# Shaping a nanobody against a DUF1902 protein

The target is a DUF1902 domain-containing protein from Sphingomonadales, and its sequence here may cover only one domain. The site combines strand residues with a helical surface, mixing hydrophobic and acidic side chains.

Target: MKPEPILSVQVAVEWDDEAGVWVATSDDVPGLTAEHADFRALQGIVLELIPVLLVENDMLPDLHGQQQLPVHIAASALAKGKALVAA

Starting nanobody: QVQLQESGGGLVQAGGSLKLSCTASGLVDSISIIGWFRQIARKKREFVASITLRTGITNYLDSVKGRFIISRDDAKNTLYLQMNSLKPEDTAVYYCAAFVFDGGDYRGPIKIYWGQGTQVTVSS

Structure prediction before any mutation:
Amino acid sequence: MKPEPILSVQVAVEWDDEAGVWVATSDDVPGLTAEHADFRALQGIVLELIPVLLVENDMLPDLHGQQQLPVHIAASALAKGKALVAA
Amino acid sequence: QVQLQESGGGLVQAGGSLKLSCTASGLVDSISIIGWFRQIARKKREFVASITLRTGITNYLDSVKGRFIISRDDAKNTLYLQMNSLKPEDTAVYYCAAFVFDGGDYRGPIKIYWGQGTQVTVSS
Repeated sequence: MKPEPILSVQVAVEWDDEAGVWVATSDDVPGLTAEHADFRALQGIVLELIPVLLVENDMLPDLHGQQQLPVHIAASALAKGKALVAA
Repeated sequence: QVQLQESGGGLVQAGGSLKLSCTASGLVDSISIIGWFRQIARKKREFVASITLRTGITNYLDSVKGRFIISRDDAKNTLYLQMNSLKPEDTAVYYCAAFVFDGGDYRGPIKIYWGQGTQVTVSS
């Protein structure tokens, strides 16, 4: 069965508390893994990686003269902390 | 410029184990992410596992999670893939891949360097 063409790339970003970085992955772009402490910098890294990985994996869709591929980046974080409670 | 040389492939029975090695040379300090891809005959190359070199964050193809373990020895510039509980569908040529940013540390244009591949054959 032939995979459906990619209409846009979905990127999941999660905060890794131990490493102190945001981590980007995508089921649409096999091998996409990137990290950065600054979310804005990570967005730039992801946008650079996607076309390179799609080309290397022979997954780049027919863009019919378009030079851009939509990318949706969604981020989440779990943070745990302790509040000081005065005695 | 980065050169990668894989080794450790071979023939193994289903349920068995292999450990792949990938030795990096050249401008190895420029590598930000290193990992493994595989080419199954007549199929597109697929991602298997990767590790970020600054923080050691790993990523795995879902079908290999819990069976494959990526690791590295920084002193030897060598990447490993421990493959356990091997299945016939894991049969492929395994490639080491290094993601290099021209400015280092995720800055500047990216290039991917590939090794020549090592064959893994899992018999049923």

All structures and effects described here come from computation, not experiment. Residues are numbered sequentially along each chain, without an antibody numbering scheme. Each candidate is built on and compared with the template, the best design so far.

## Y106W

Problem: In the binder's CDR3, Tyr106 rests against the target's Ala34, Glu35 and Ile45. Is there any binding penalty from Y106W?

Solution: Yes, a penalty is predicted, and the template stays. No reliable pose emerges; the larger indole may not fit between strand and helix.

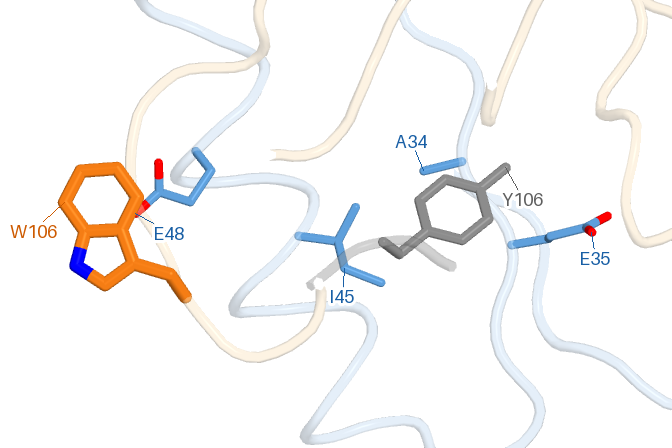
Y106W laid onto the template's pose near target Ala34, Glu35 and Ile45, with the old side chain gray, the new one orange and target residues blue. Each close-up shows one of several predicted models, with close polar atoms joined by dashes; the description keeps to bonds found in a majority of the models.

## Y106P

Problem: Does the Y106P candidate, with proline replacing that same tyrosine, bind less well than the template?

Solution: Yes, it is predicted to bind less well and is dropped. Its placement is uncertain, but proline plausibly shortens the reach and constrains the loop.

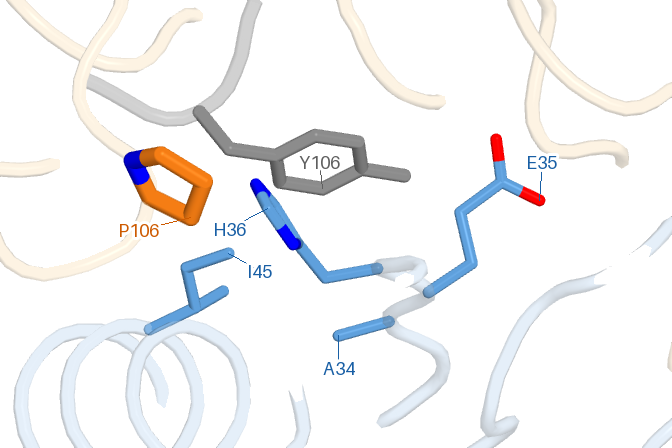
Y106P laid onto the template's pose near target Ala34, Glu35 and Ile45.

## I112V

Problem: The binder's CDR3 Ile112 lies against target Val52 and Glu56. What happens to binding with I112V?

Solution: Predicted binding is roughly unchanged, so the template stays. Valine only grazes those residues, and binder Tyr106 loses target Glu35. New contacts may compensate: binder Ile33, Phe37 and Thr52 meet target Leu49, Glu56 and Thr33, respectively.

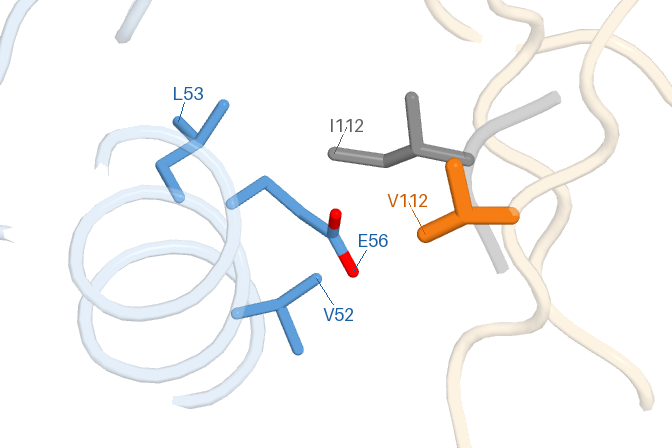
I112V beside target Val52, Leu53 and Glu56.

## I57M

Problem: In the binder's CDR2, Ile57 touches target Val23 and Glu35. Does I57M carry a binding penalty?

Solution: Yes, a predicted one, so isoleucine stays. Methionine is also hydrophobic, and with no dependable pose the contacts cannot explain the loss.

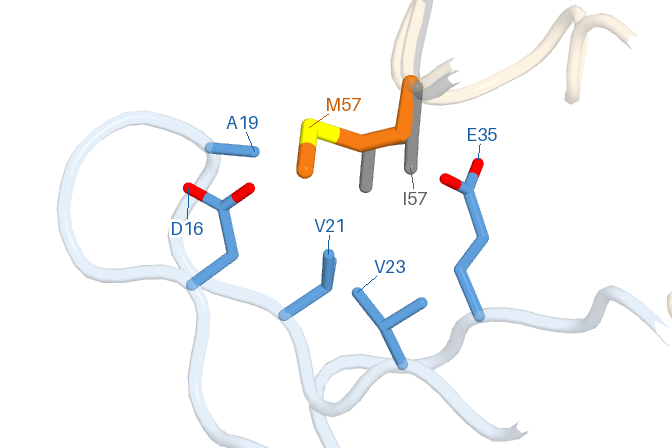
I57M laid onto the template's pose near target Val23 and Glu35.

## R54H, Y106F and I110Y

Problem: Binder Arg54 in CDR2 brushes target Val21 and Glu35. In CDR3, Tyr106 touches target Ala34, Glu35 and Ile45, while Ile110 meets target Leu49 and Val52. Does a candidate with R54H, Y106F and I110Y bind less well?

Solution: Yes, weaker binding is expected, and none is kept. The pose is unresolved. A lost charge, a lost hydroxyl or added bulk could each be responsible.

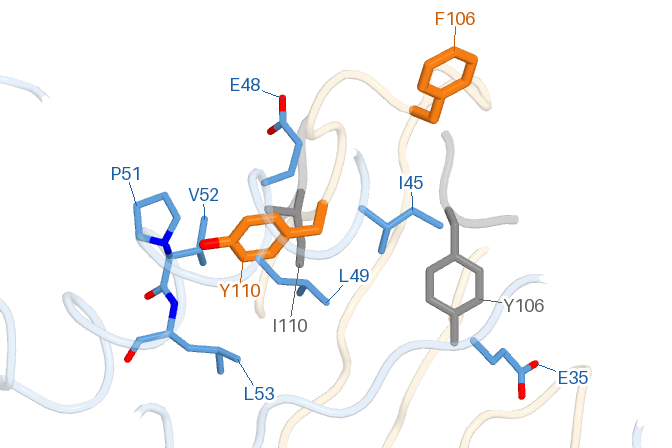
Y106F and I110Y laid onto the template's pose near target Glu35, Ile45, Leu49 and Val52.

## I57R, N59E and F99M

Problem: Binder Ile57 contacts target Val23 and Glu35, its CDR2 neighbour Asn59 hydrogen-bonds to target Thr33, and CDR3 Phe99 covers target Leu49 and Leu53. What happens with I57R, N59E and F99M?

Solution: Predicted binding gets weaker, and the template stays. No convincing pose appears. Losing the hydrogen bond or the aromatic packing might matter, but the substitutions cannot be judged separately.

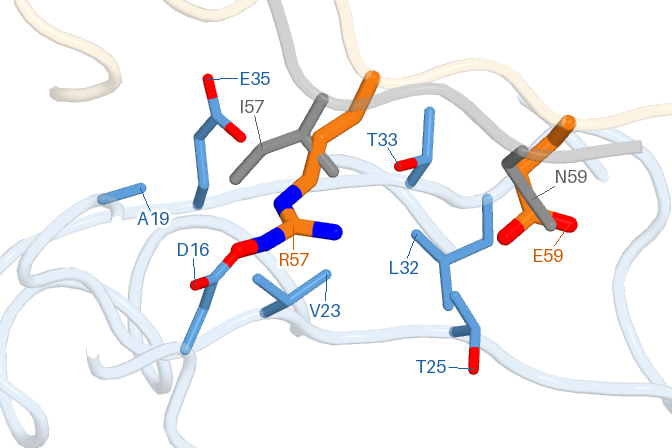
I57R and N59E near target Val23, Thr33 and Glu35.

## T55Y

Problem: The binder's CDR2 Thr55 touches target Ala19 and hydrogen-bonds to target Glu35. Any binding penalty from T55Y?

Solution: Yes, the prediction is a penalty, so threonine stays. The pose is uncertain; tyrosine probably holds its hydroxyl too far out to preserve the bond.

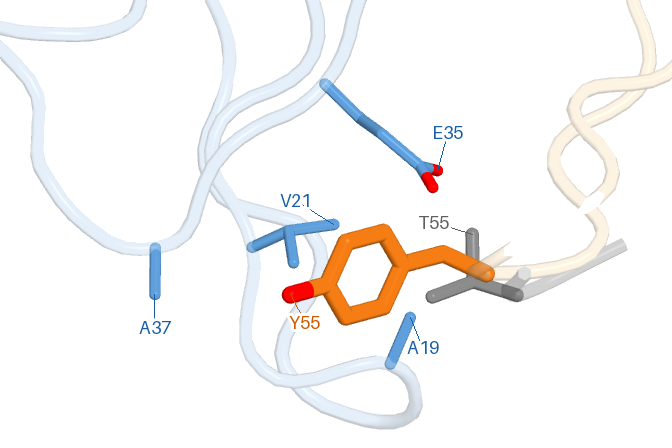
T55Y laid onto the template's pose near target Ala19 and Glu35.

## T55S

Problem: Does the T55S candidate, which removes that threonine's methyl group, bind less well?

Solution: No, it is predicted to bind better and becomes the template. Serine gives up target Ala19 but keeps the hydrogen bond to Glu35 and adds one involving backbone. Binder Phe37 gains target Glu56, while binder Tyr106 loses Glu35. The smaller side chain may let the loop settle around the glutamate.

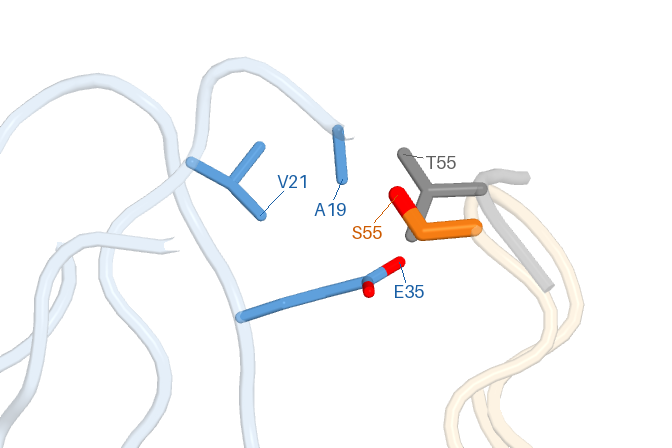
T55S beside target Ala19, Val21 and Glu35.

## G108A

Problem: The binder's CDR3 Gly108 scarcely reaches target Glu48. What happens to binding if we go with G108A?

Solution: Predicted binding improves, and G108A joins the template. Alanine makes no lasting target contact, yet binder Arg54 now hydrogen-bonds to the backbone of target Ala19 and leans on Val21. The effect seems indirect, perhaps through a stiffer CDR3.

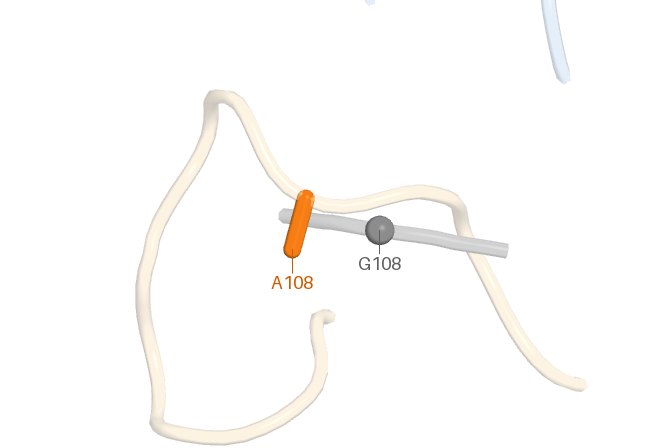
G108A, with no target residue close enough to draw.

## T52L, L53I and I57K

Problem: In the binder's CDR2, Thr52 touches target Thr33 and hydrogen-bonds to Glu35, Leu53 makes a backbone hydrogen bond with that glutamate, and Ile57 contacts target Val23. Any penalty from T52L, L53I and I57K?

Solution: None; a large bonus is predicted, and all three enter the template. Binder Leu52 gives up the hydrogen bond but spans target Thr33, Ala34 and Glu35. Binder Ile53 and Lys57 preserve their predecessors' contacts. Broader packing and a positive charge near an acidic surface may help, though the gain belongs to the set.

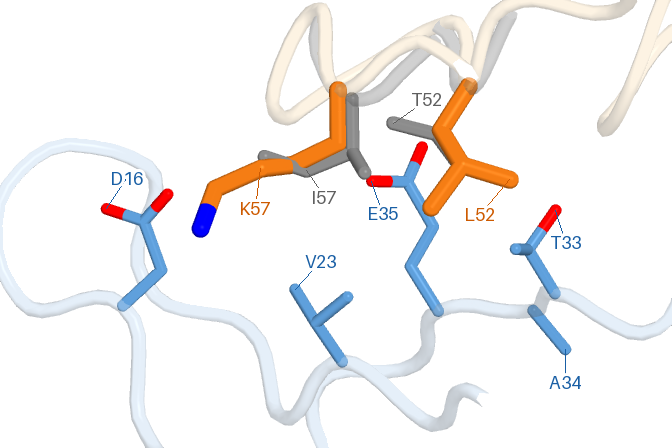
T52L and I57K beside target Val23, Thr33, Ala34 and Glu35.

## L52H

Problem: Binder Leu52 now lies along target Thr33, Ala34 and Glu35. Does the L52H candidate bind less well?

Solution: Yes, far less well in the prediction, so leucine stays. No trustworthy pose results; a rigid polar ring may suit this stretch poorly.

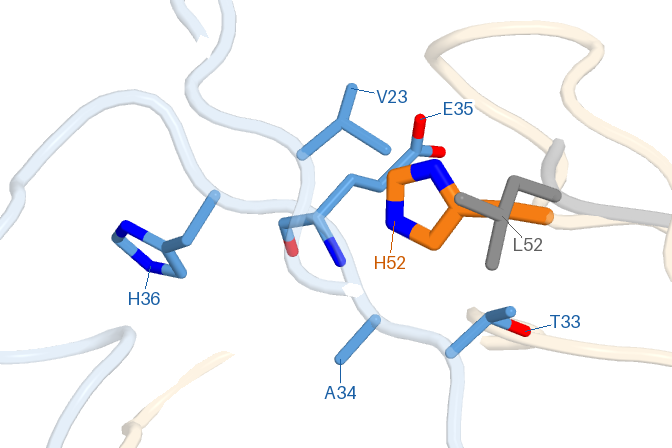
L52H laid onto the template's pose near target Thr33, Ala34 and Glu35.

## K57Y

Problem: Binder Lys57 rests on target Val23. What happens to binding with K57Y?

Solution: Predicted binding gets much weaker, and lysine stays. The placement is uncertain. Ring bulk may be at fault, since uncharged isoleucine was accommodated earlier.

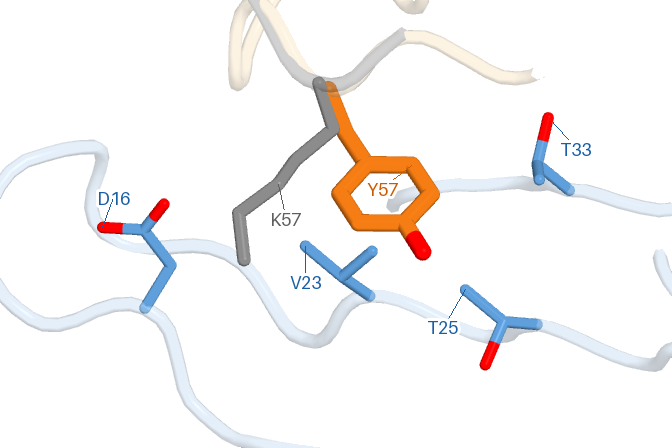
K57Y laid onto the template's pose near target Asp16, Val23 and Thr33.

## L52V

Problem: Is there a penalty from L52V, which shortens the binder side chain covering target Thr33, Ala34 and Glu35?

Solution: Yes, a large predicted penalty, and the template stays. No reliable pose forms. Valine probably lacks leucine's reach, and it cannot hydrogen-bond as the original threonine did.

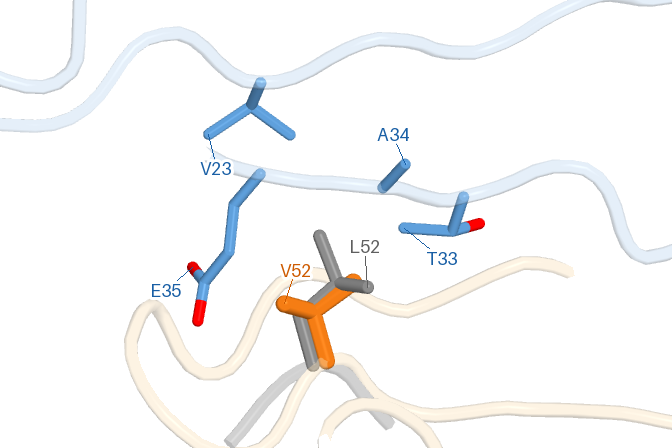
L52V near target Thr33, Ala34 and Glu35.

## S55R

Problem: Binder Ser55 hydrogen-bonds to target Glu35. Does the S55R candidate bind less well?

Solution: Yes, far weaker binding is predicted, so serine stays. The pose is unresolved. Although arginine complements the glutamate's charge, it may, like tyrosine, be too large here.

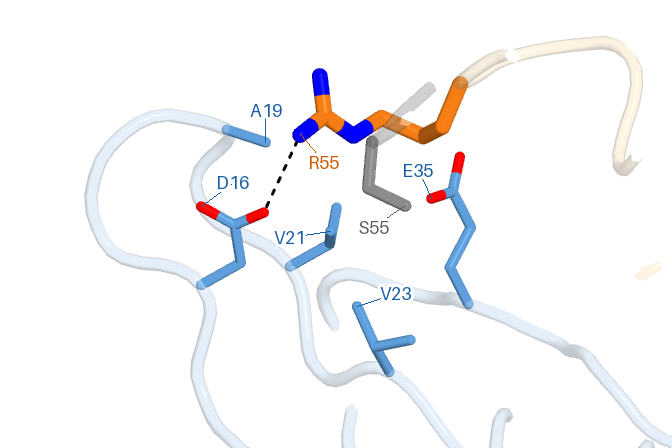
S55R near target Ala19, Val21 and Glu35.

## L52S

Problem: What happens to binding if L52S puts a small polar residue where binder Leu52 covers target Thr33, Ala34 and Glu35?

Solution: Computed binding gets much weaker, and leucine stays. Serine only skims target Thr33 and Glu35. Binder Ile33 picks up target Thr33, and binder Tyr106 reaches target Gly44, but these apparently cannot replace leucine's packing.

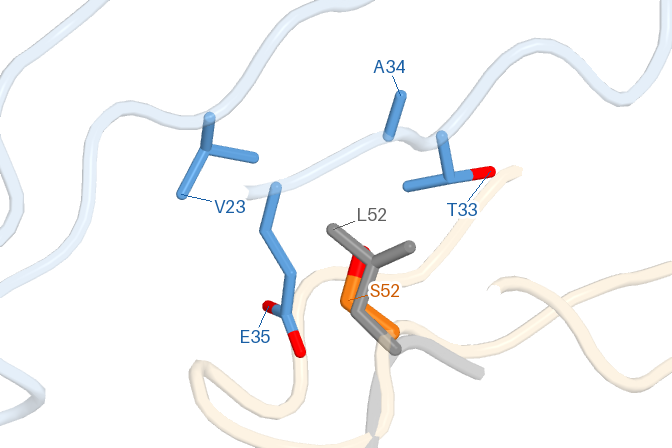
L52S beside target Thr33, Ala34 and Glu35.

## G104S

Problem: The binder's CDR3 Gly104 has no persistent target contact. Any binding penalty from G104S?

Solution: None is predicted, and no bonus either, so the template stays. Serine also makes no lasting contact, which probably explains the indifference.

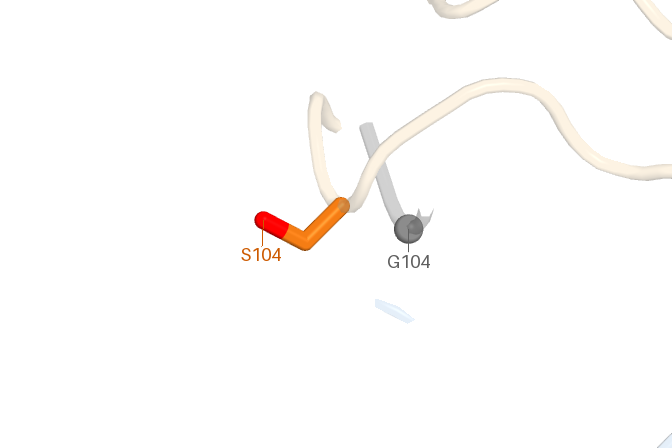
G104S, with no target residue close enough to draw.

## What this target wants

The best design carries T52L, L53I, T55S, I57K and G108A. It is predicted to bind far better than the starting nanobody, with a confidently modelled interface.

Final nanobody: QVQLQESGGGLVQAGGSLKLSCTASGLVDSISIIGWFRQIARKKREFVASILIRSGKTNYLDSVKGRFIISRDDAKNTLYLQMNSLKPEDTAVYYCAAFVFDGGDYRAPIKIYWGQGTQVTVSS

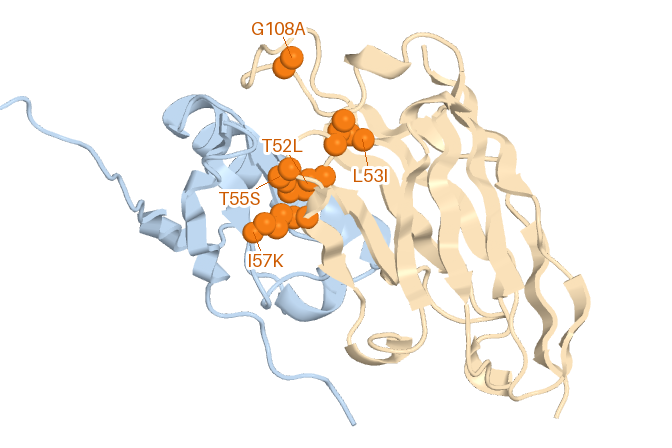
The final complex, with the target pale blue, the binder pale orange and side chains that differ from the start as orange spheres.

The predictions favor a CDR2 fitted closely around target Glu35, with backbone hydrogen bonds involving binder positions 53 to 55. They prefer leucine at binder position 52 to cover the strand, and a small hydroxyl side chain at 55. Binder Arg54 reaches target Ala19 and Val21, while Lys57, beneficial as part of a set, rests on target Val23.

On the helical side, hydrophobic binder residues Phe99, Phe101, Ile110 and Ile112 cover target Ile45, Leu49, Val52 and Leu53, with valine tolerated at 112. Alanine is favored at binder position 108 despite making no steady contact. The framework contributes too: binder Phe47 sits on target Pro30 and Gly31, and binder Arg45 forms a salt bridge with target Glu56.

In the binder, the predictions argue against histidine, valine or serine at 52, large side chains at 55, methionine or tyrosine at 57, and tryptophan or proline in place of Tyr106.